# Mutations in a nanobody designed against a muconolactone isomerase domain

## The starting design

The starting design is a 123-residue nanobody (VHH) modelled against a bacterial muconolactone isomerase domain-containing protein. All structures, and all judgments of whether a mutation strengthens, weakens or maintains binding, are computed rather than measured.

Target sequence: MQLMIVGEHELGRWKEIREKVSRIFNQPPPGVRILHRYATLNGNLTFAIIEAEREEEVAKLMTELSAMSRYTVYPIYEVGEREQAEVVKEESFDSMHGPI

Starting nanobody: QVQLQESGGGLVQAGGSLRLSCAASGRTGIISTMGWFRQAPGKEREFVTAIVTIGGSTNYADSVKGRFTISRDNAKNTAYLQMNSLKPEDTAVYYCAGTKYWDTTLSEDYAYWGQGTQVTVSS

The two are predicted to dock like this:
């Protein structure tokens, strides 16, 4: 499953935590792969795209990150990858956001 | 937007059990964490428990650990709070709440709130 991790940081918070956050992403839980990481120039938002085999390992990563700032997780899929026509299951989207 | 509706409150004797439900409707896909807060007369609203939507990790206030259990039914967009070994000090209005943020216990991080359901525990 592919996920977008969005961090929302109060003014100056990203500067304080970015090295610790980078260390966490450099040693991710087993079965978690970090595809891309970005920050806005003023550091108020950060983005990470990850690939994960199990929700349990996502929860481990997110517990560490959430101790330092505010994070939201979105299930995503790549738009336009027709040759890789991965099954985007309604269950997978519902499971990640949960039936609410 | 997102609507939350609690049910299952009522009057119960000390030592008894109740199960609360929180049904979510609307644009529910933006919720990463569902939680329960409670407010007793004359007190500030306090965190009780929360569950994250991905992986199902839970968090409990110390005062309820071992007695309360939070769970989710993914198919019904519903969170449940099983309350066992109830004490008179558990008497409060219980609020279901939702947030886009991962696993937070701070009430100010929760954007969506139910209207509350009364739980009364008699001695």
């Amino acid at each position: 499953m592919q996920l977008m991790i969005v961090g929302e940081h109060e003014l100056g918070r990203w500067k304080e935590i970015r090295e610790k956050v980078s260390r966490i992403f450099n040693q991710p839980p087993p079965g978690v792969r970090i595809l891309h990481r970005y920050a806005t120039l003023n550091g108020n938002l950060t983005f990470a795209i990850i690939e994960a085999e199990r929700e349990e390992e996502v929860a481990k990563l997110m517990t560490e990150l959430s101790a330092m700032s505010r994070y939201t997780v979105y299930p995503i899929y790549e738009v336009g990858e027709r040759e890789q026509a991965e099954v985007v299951k309604e269950e997978s989207f519902d499971s990640m956001h949960g039936p609410i | 937007q997102v609507q939350l509706q609690e049910s299952g409150g009522g009057l119960v004797q000390a030592g008894g059990s109740l199960r609360l439900s929180c049904a979510a409707s609307g644009r529910t896909g933006i919720i990463s964490t569902m939680g329960w807060f409670r407010q007793a007369p004359g007190k500030e609203r306090e965190f009780v428990t929360a569950i994250v939507t991905i992986g199902g990790s839970t968090n409990y206030a110390d005062s309820v650990k071992g007695r309360f259990t939070i769970s989710r039914d993914n198919a019904k967009n519903t969170a449940y709070l099983q309350m066992n070994s109830l004490k008179p000090e558990d008497t409060a209005v219980y609020y279901c709440a939702g947030t886009k943020y991962w696993d937070t216990t701070l009430s100010e991080d929760y954007a969506y709130w139910g209207q509350g359901t009364q739980v009364t525990v008699s001695s």

Residues are numbered sequentially along each chain, without an antibody numbering scheme. The nanobody sits across a target helix, running through E55 to S66, and the neighboring strands. In CDR3, K100, Y101 and D109 engage target E8, R70 and T72, while W102 lies between helix and strand. CDR2 residues I54 and G55 meet the helix near target E55. CDR1 residues T28, I31 and M34, with framework residues R72 and N77, contact P99 and I100 in the target's tail.

Each design is compared with the baseline, the best design up to that point. Mutations always refer to the nanobody.

## G55S and W102F

G55 makes a backbone hydrogen bond to target E55. W102 packs against target A59, M62, S66 and V73 and pairs its backbone with that of Y71. The double mutant is disfavored by the calculation and has no reliable binding pose. Serine may crowd the CDR2 loop, or phenylalanine may fill less of the tryptophan site; the effects cannot be separated.

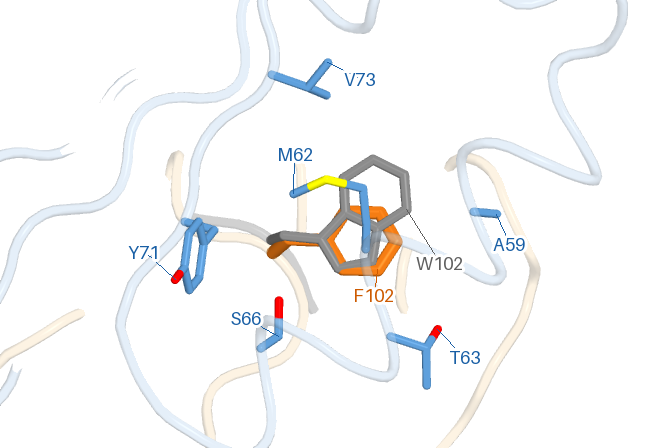
W102F near target A59, M62, S66 and V73, with the old side chain gray, the new one orange and target residues blue. Only one of the repeated predictions is pictured each time, with dashes for its possible hydrogen bonds; the text follows the consensus of the predictions, so the two can differ.

## K100H

K100 forms a salt bridge with target E8, and both packs against T72 and hydrogen-bonds to it through its own backbone. The calculation disfavors histidine, and the complex cannot be placed with confidence. Shorter and mostly neutral, histidine is probably a poor partner for the glutamate.

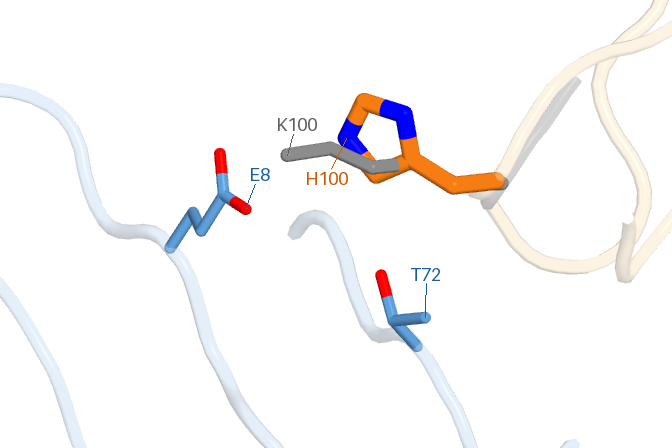
K100H beside target E8 and T72.

## I31L and W102S

I31 rests on I100 in the target's tail, and W102 spans helix and strand. This pair is strongly disfavored, with no dependable pose. Losing the large indole ring seems the likelier cause, although the leucine is not tested alone.

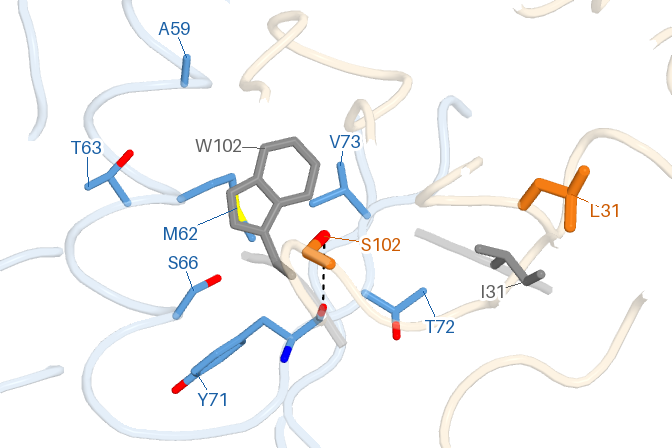
The W102S and I31L mutations, with target A59, M62, S66, Y71 and V73.

## G55R

Here G55, whose backbone bonds to target E55, is mutated on its own. The calculation goes heavily against arginine and settles on no clear pose. A nearby glutamate might seem to invite a positive charge, but the loop may need glycine's small size or backbone freedom.

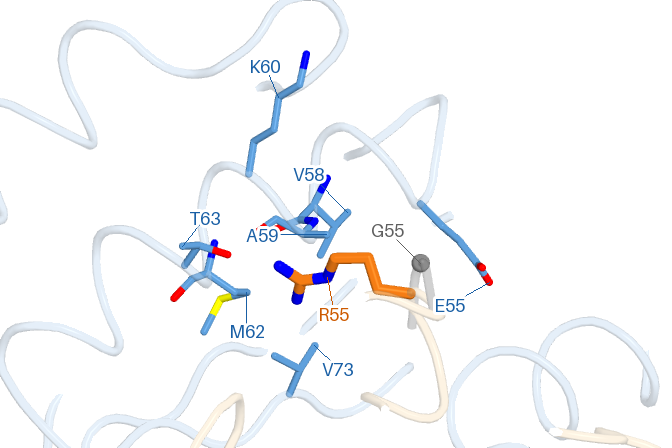
G55R overlaid on the baseline pose, near target E55, V58 and A59.

## Y101D

Y101 hydrogen-bonds to target E8 and packs against E8 and R70. Aspartate is disfavored by a wide margin, and the binding mode becomes uncertain. It removes the ring and would put a negative charge near the glutamate, either of which could be costly.

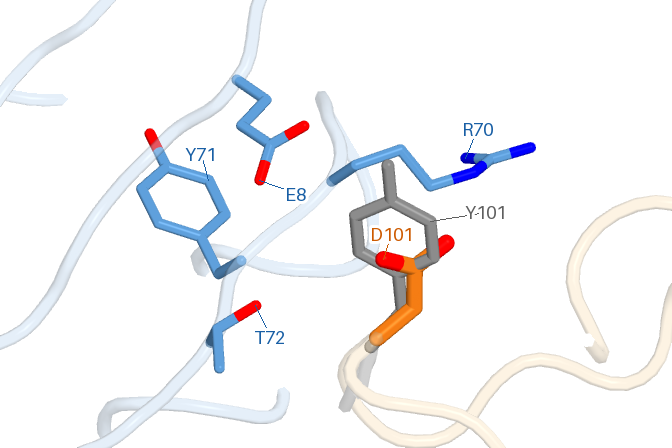
Y101D superposed on the baseline pose, with target E8 and R70.

## S32D

S32, in CDR1, only grazes target T72 and V73. The calculation strongly disfavors this design and finds no convincing pose. A carboxylate pressed against this uncharged stretch of strand would plausibly lose water without gaining a suitable partner.

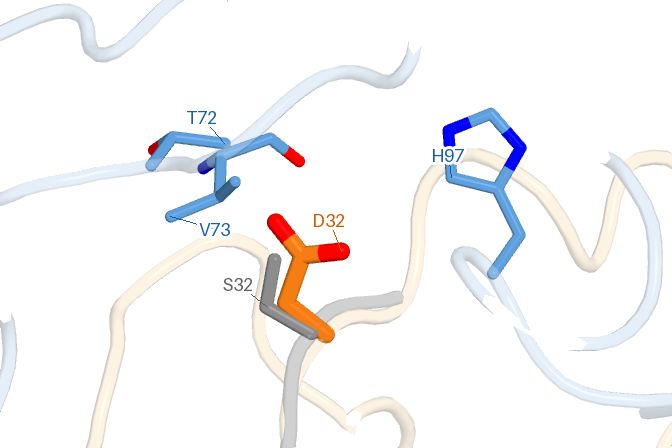
S32D placed on the baseline pose, near target T72, V73 and H97.

## T28F and Y101N

T28 contacts target I100, while Y101 lies against target E8 and R70. Together the mutations are heavily disfavored, again without a trustworthy pose. Asparagine can hydrogen-bond but offers little of tyrosine's flat surface, a possible explanation that leaves the role of T28F open.

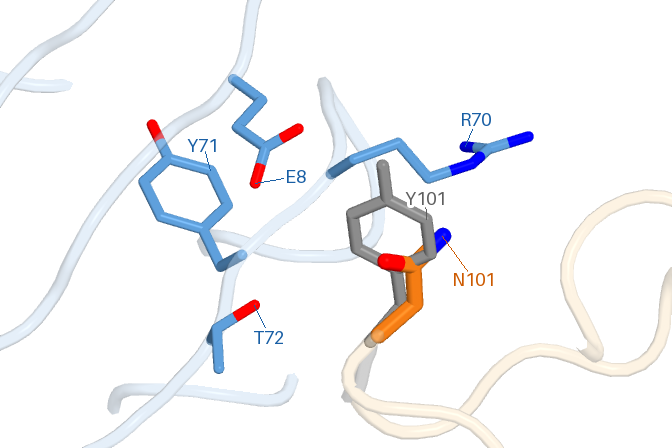
Y101N overlaid on the baseline pose, beside target E8 and R70.

## S32N

The lightly engaged S32, next to target T72 and V73, now becomes asparagine. The calculation strongly favors this mutation, and the design becomes the baseline. The pose shifts, and N32 packs on target T72 and hydrogen-bonds to the backbone of V73. Asparagine is close to aspartate in size but is neutral and can donate a hydrogen bond, which likely suits the exposed strand backbone.

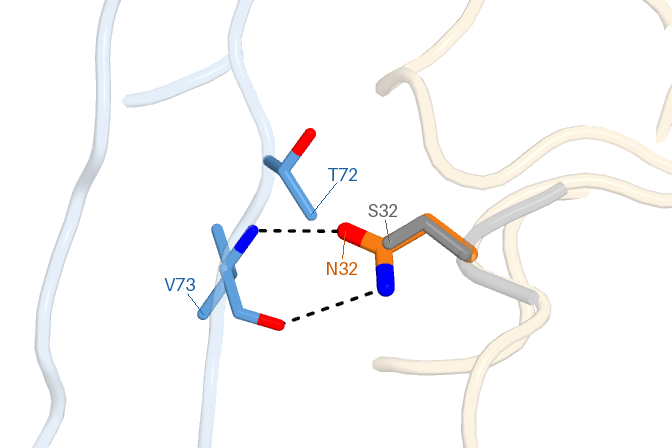
S32N with target T72 and V73.

## K100N and Y101Q

Both K100 and Y101 bond to target E8, and they also contact target T72 and R70, respectively. Replacing them with amides is sharply disfavored against the new baseline, and no reliable pose emerges. The design gives up a positive charge and an aromatic ring at once, so either loss may be responsible.

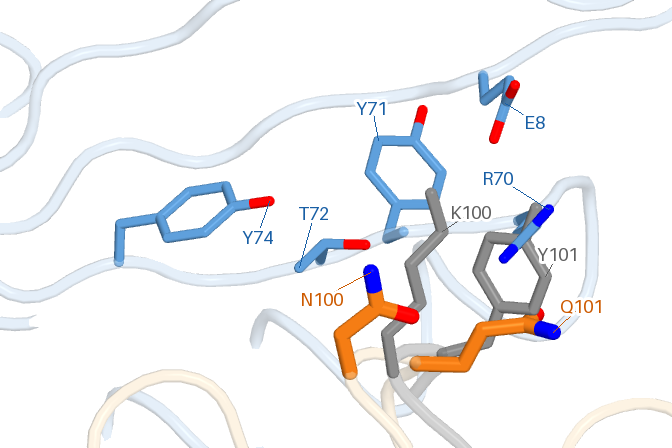
K100N and Y101Q near target E8, R70 and T72.

## Y101R

Y101, lying against target E8 and R70, is changed to arginine. This too is strongly disfavored, with the complex left unresolved. Arginine could in principle pair with the glutamate, but it lacks the aromatic ring and may be repelled by target R70.

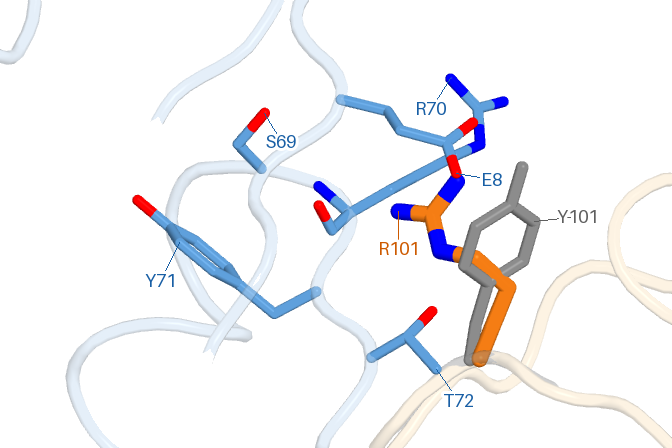
Y101R superposed on the baseline pose, with target E8, S69 and R70.

## D103G

D103 follows W102 in CDR3 and has no persistent contact with the target. Glycine is favored by the calculation and joins S32N in the baseline. G103 makes no lasting contact either, but N32 now also packs on target V73. The benefit appears indirect, perhaps from a more flexible loop or the removal of a charge; the contacts do not settle which.

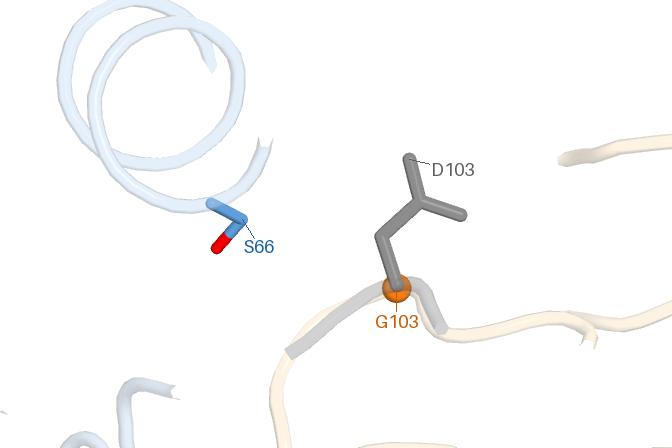
D103G near target S66.

## I54W

I54 packs against target E55, V58 and V73, where helix meets strand. The calculation disfavors tryptophan. W54 keeps target E55 and reaches M1, L3 and P75, but loses V58 and V73. The ring seems too large for the spot between the two valines, and its new contacts apparently do not compensate.

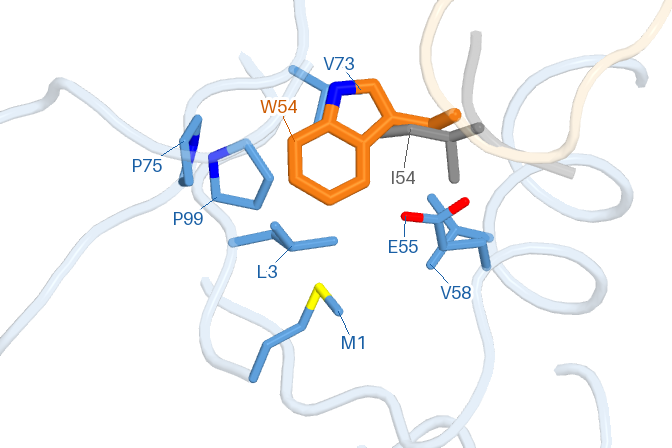
I54W among target M1, L3, E55, V58, V73 and P75.

## I54L and K100Y

I54 sits against target E55, V58 and V73, and K100 bonds to target E8 and T72. The combination is disfavored by a large margin. L54 only brushes target L3, E55 and V73, while Y100 keeps the backbone bond to T72 but has no salt bridge. N32 also loses its packing on the strand. Both a poorer fit and the missing charge could contribute.

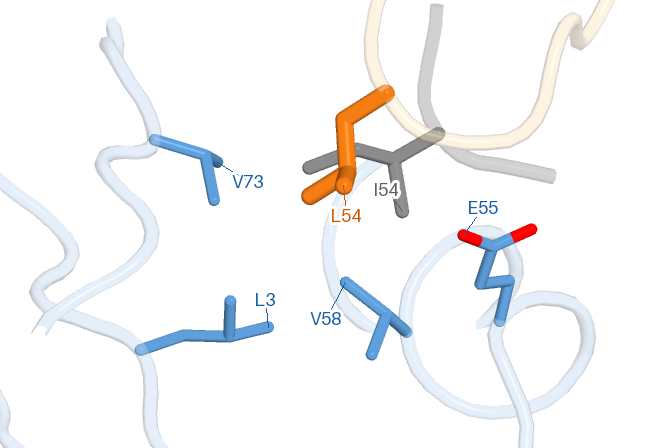
I54L with target L3, E55, V58 and V73.

## Y101F

This mutation removes only the hydroxyl of Y101, the residue that hydrogen-bonds to target E8 and packs on E8 and R70. The calculation has essentially no preference, so the baseline keeps tyrosine. F101 retains both packing contacts without the hydrogen bond. Set beside the aspartate and arginine results, this suggests that the ring matters more than the hydroxyl.

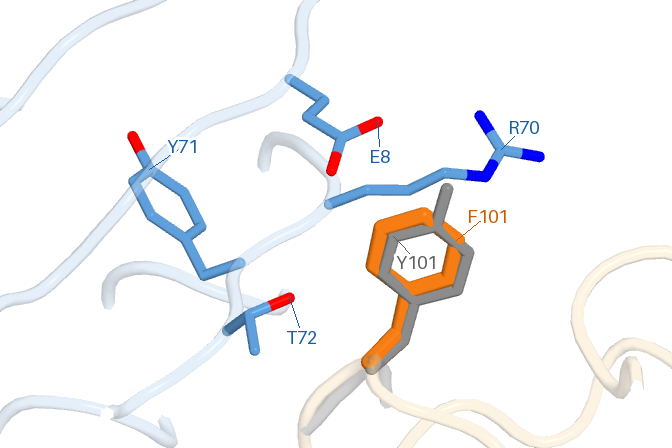
Y101F beside target E8 and R70.

## I54L and G55D

I54 packs on target E55, V58 and V73, and its neighbor G55 bonds to target E55. The calculation strongly disfavors changing both and yields no credible pose. Aspartate adds a side chain and a like charge near the glutamate, although the leucine may share the cost.

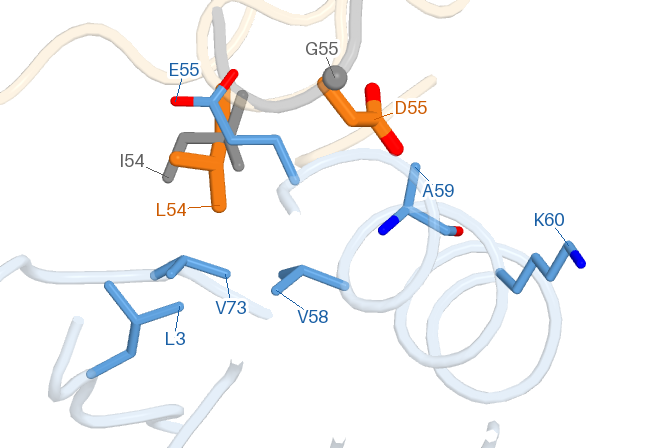
I54L and G55D overlaid on the baseline pose, near target E55, V58 and V73.

## N32I

N32 packs on target T72 and V73 and hydrogen-bonds to the V73 backbone. Isoleucine is heavily disfavored. I32 makes only marginal contact with target V73, and I54 loses its packing on target V58. A nonpolar side chain cannot supply the hydrogen bond, which probably helps seat CDR2 as well as CDR1.

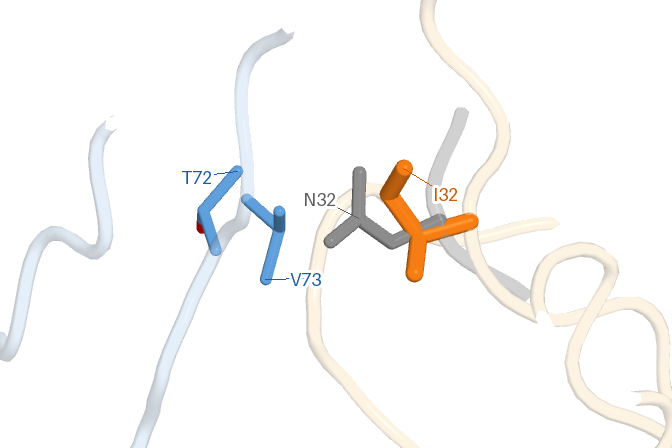
N32I next to target T72 and V73.

## S57I and S107E

S57, in CDR2, lightly touches target A59, and S107, in CDR3, has no stable target contact. The calculation favors the pair, and both are carried into the baseline. The pose shifts and I57 packs on target A59, while E107 still makes no steady contact. Added nonpolar packing on the helix is a plausible reason, but neither mutation is tested alone.

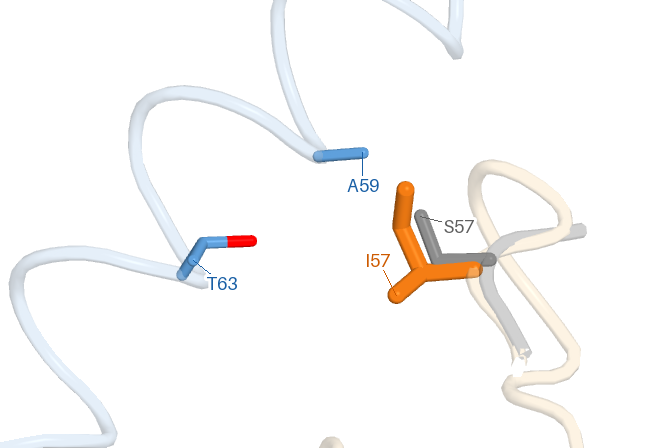
S57I near target A59 and T63.

## W102A

In this baseline, W102 packs on target A59, M62, T63 and V73, and its backbone bonds to S66 and Y71. Alanine is strongly disfavored by the calculation. Both backbone bonds survive, but the packing disappears and the pose shifts. A new salt bridge between nanobody R72 and target E55 does not offset the change, pointing to the indole as a major anchor.

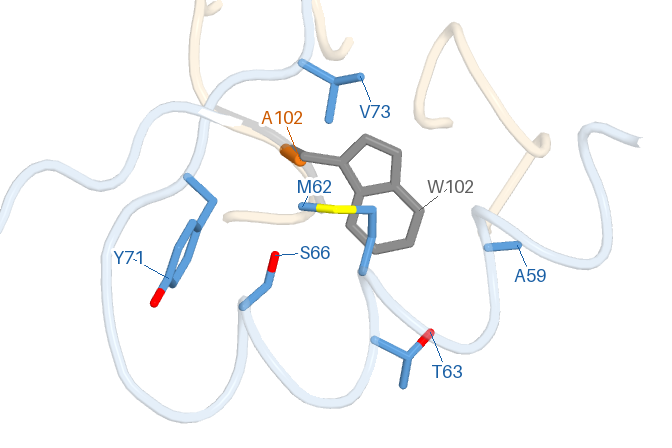
W102A with target A59, M62, T63, S66, Y71 and V73.

## G55R

G55 still bonds to target E55 through its backbone, and arginine is now tried in the updated baseline. Once more the calculation strongly disfavors it and gives no reliable pose. The apparent need for glycine thus persists despite the shifts in pose.

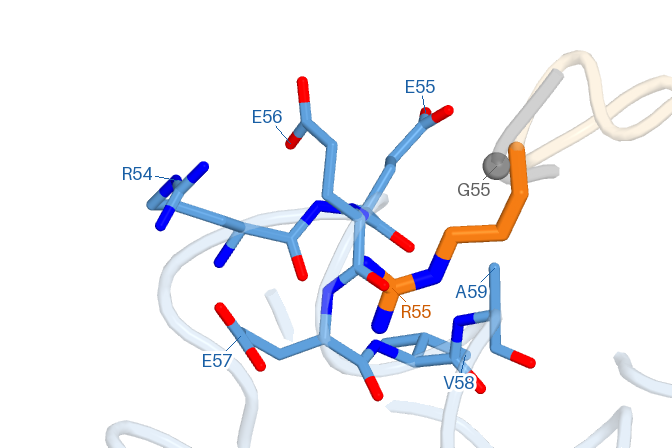
G55R superposed on the baseline pose, near target R54, E55, E56 and V58.

## The resulting design

The best design carries S32N, D103G, S57I and S107E, and the calculation strongly favors it over the start.

Final nanobody: QVQLQESGGGLVQAGGSLRLSCAASGRTGIINTMGWFRQAPGKEREFVTAIVTIGGITNYADSVKGRFTISRDNAKNTAYLQMNSLKPEDTAVYYCAGTKYWGTTLEEDYAYWGQGTQVTVSS

Its interface is predicted with confidence and centers on the target's helix and strands. I30 packs on target Y74, and the initial contacts with the target's tail no longer feature.

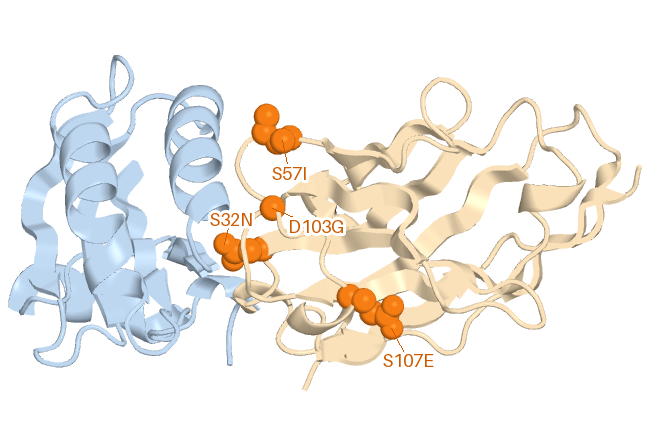
The whole final complex, with the target pale blue, the nanobody pale orange and side chains that differ from the start as orange spheres.

## What the target wants from a binder

The predictions favor a large aromatic anchor, W102, against target A59, M62, T63 and V73, with backbone bonds to S66 and Y71. Beside it, they favor lysine at nanobody position 100 to pair with target E8, and an aromatic ring at 101, tyrosine or phenylalanine, against E8 and R70. D109 also forms a salt bridge with target R70, though its importance is untested.

Along the strand, the calculation prefers a neutral amide, N32, that can bond to the backbone of target V73. At the helix, it prefers the compact I54 against target V58 and V73, followed by glycine at 55. Glycine at 103 is favored without a direct contact, and I57, which packs on target A59, is supported only in combination with E107.

The predictions argue against shrinking W102, enlarging I54 to tryptophan, adding a side chain at 55, removing the charge at 100, replacing the ring at 101, or placing aspartate or isoleucine at 32. Charges that merely look complementary are no guide: arginine is strongly disfavored at both 55 and 101, despite a target glutamate beside each.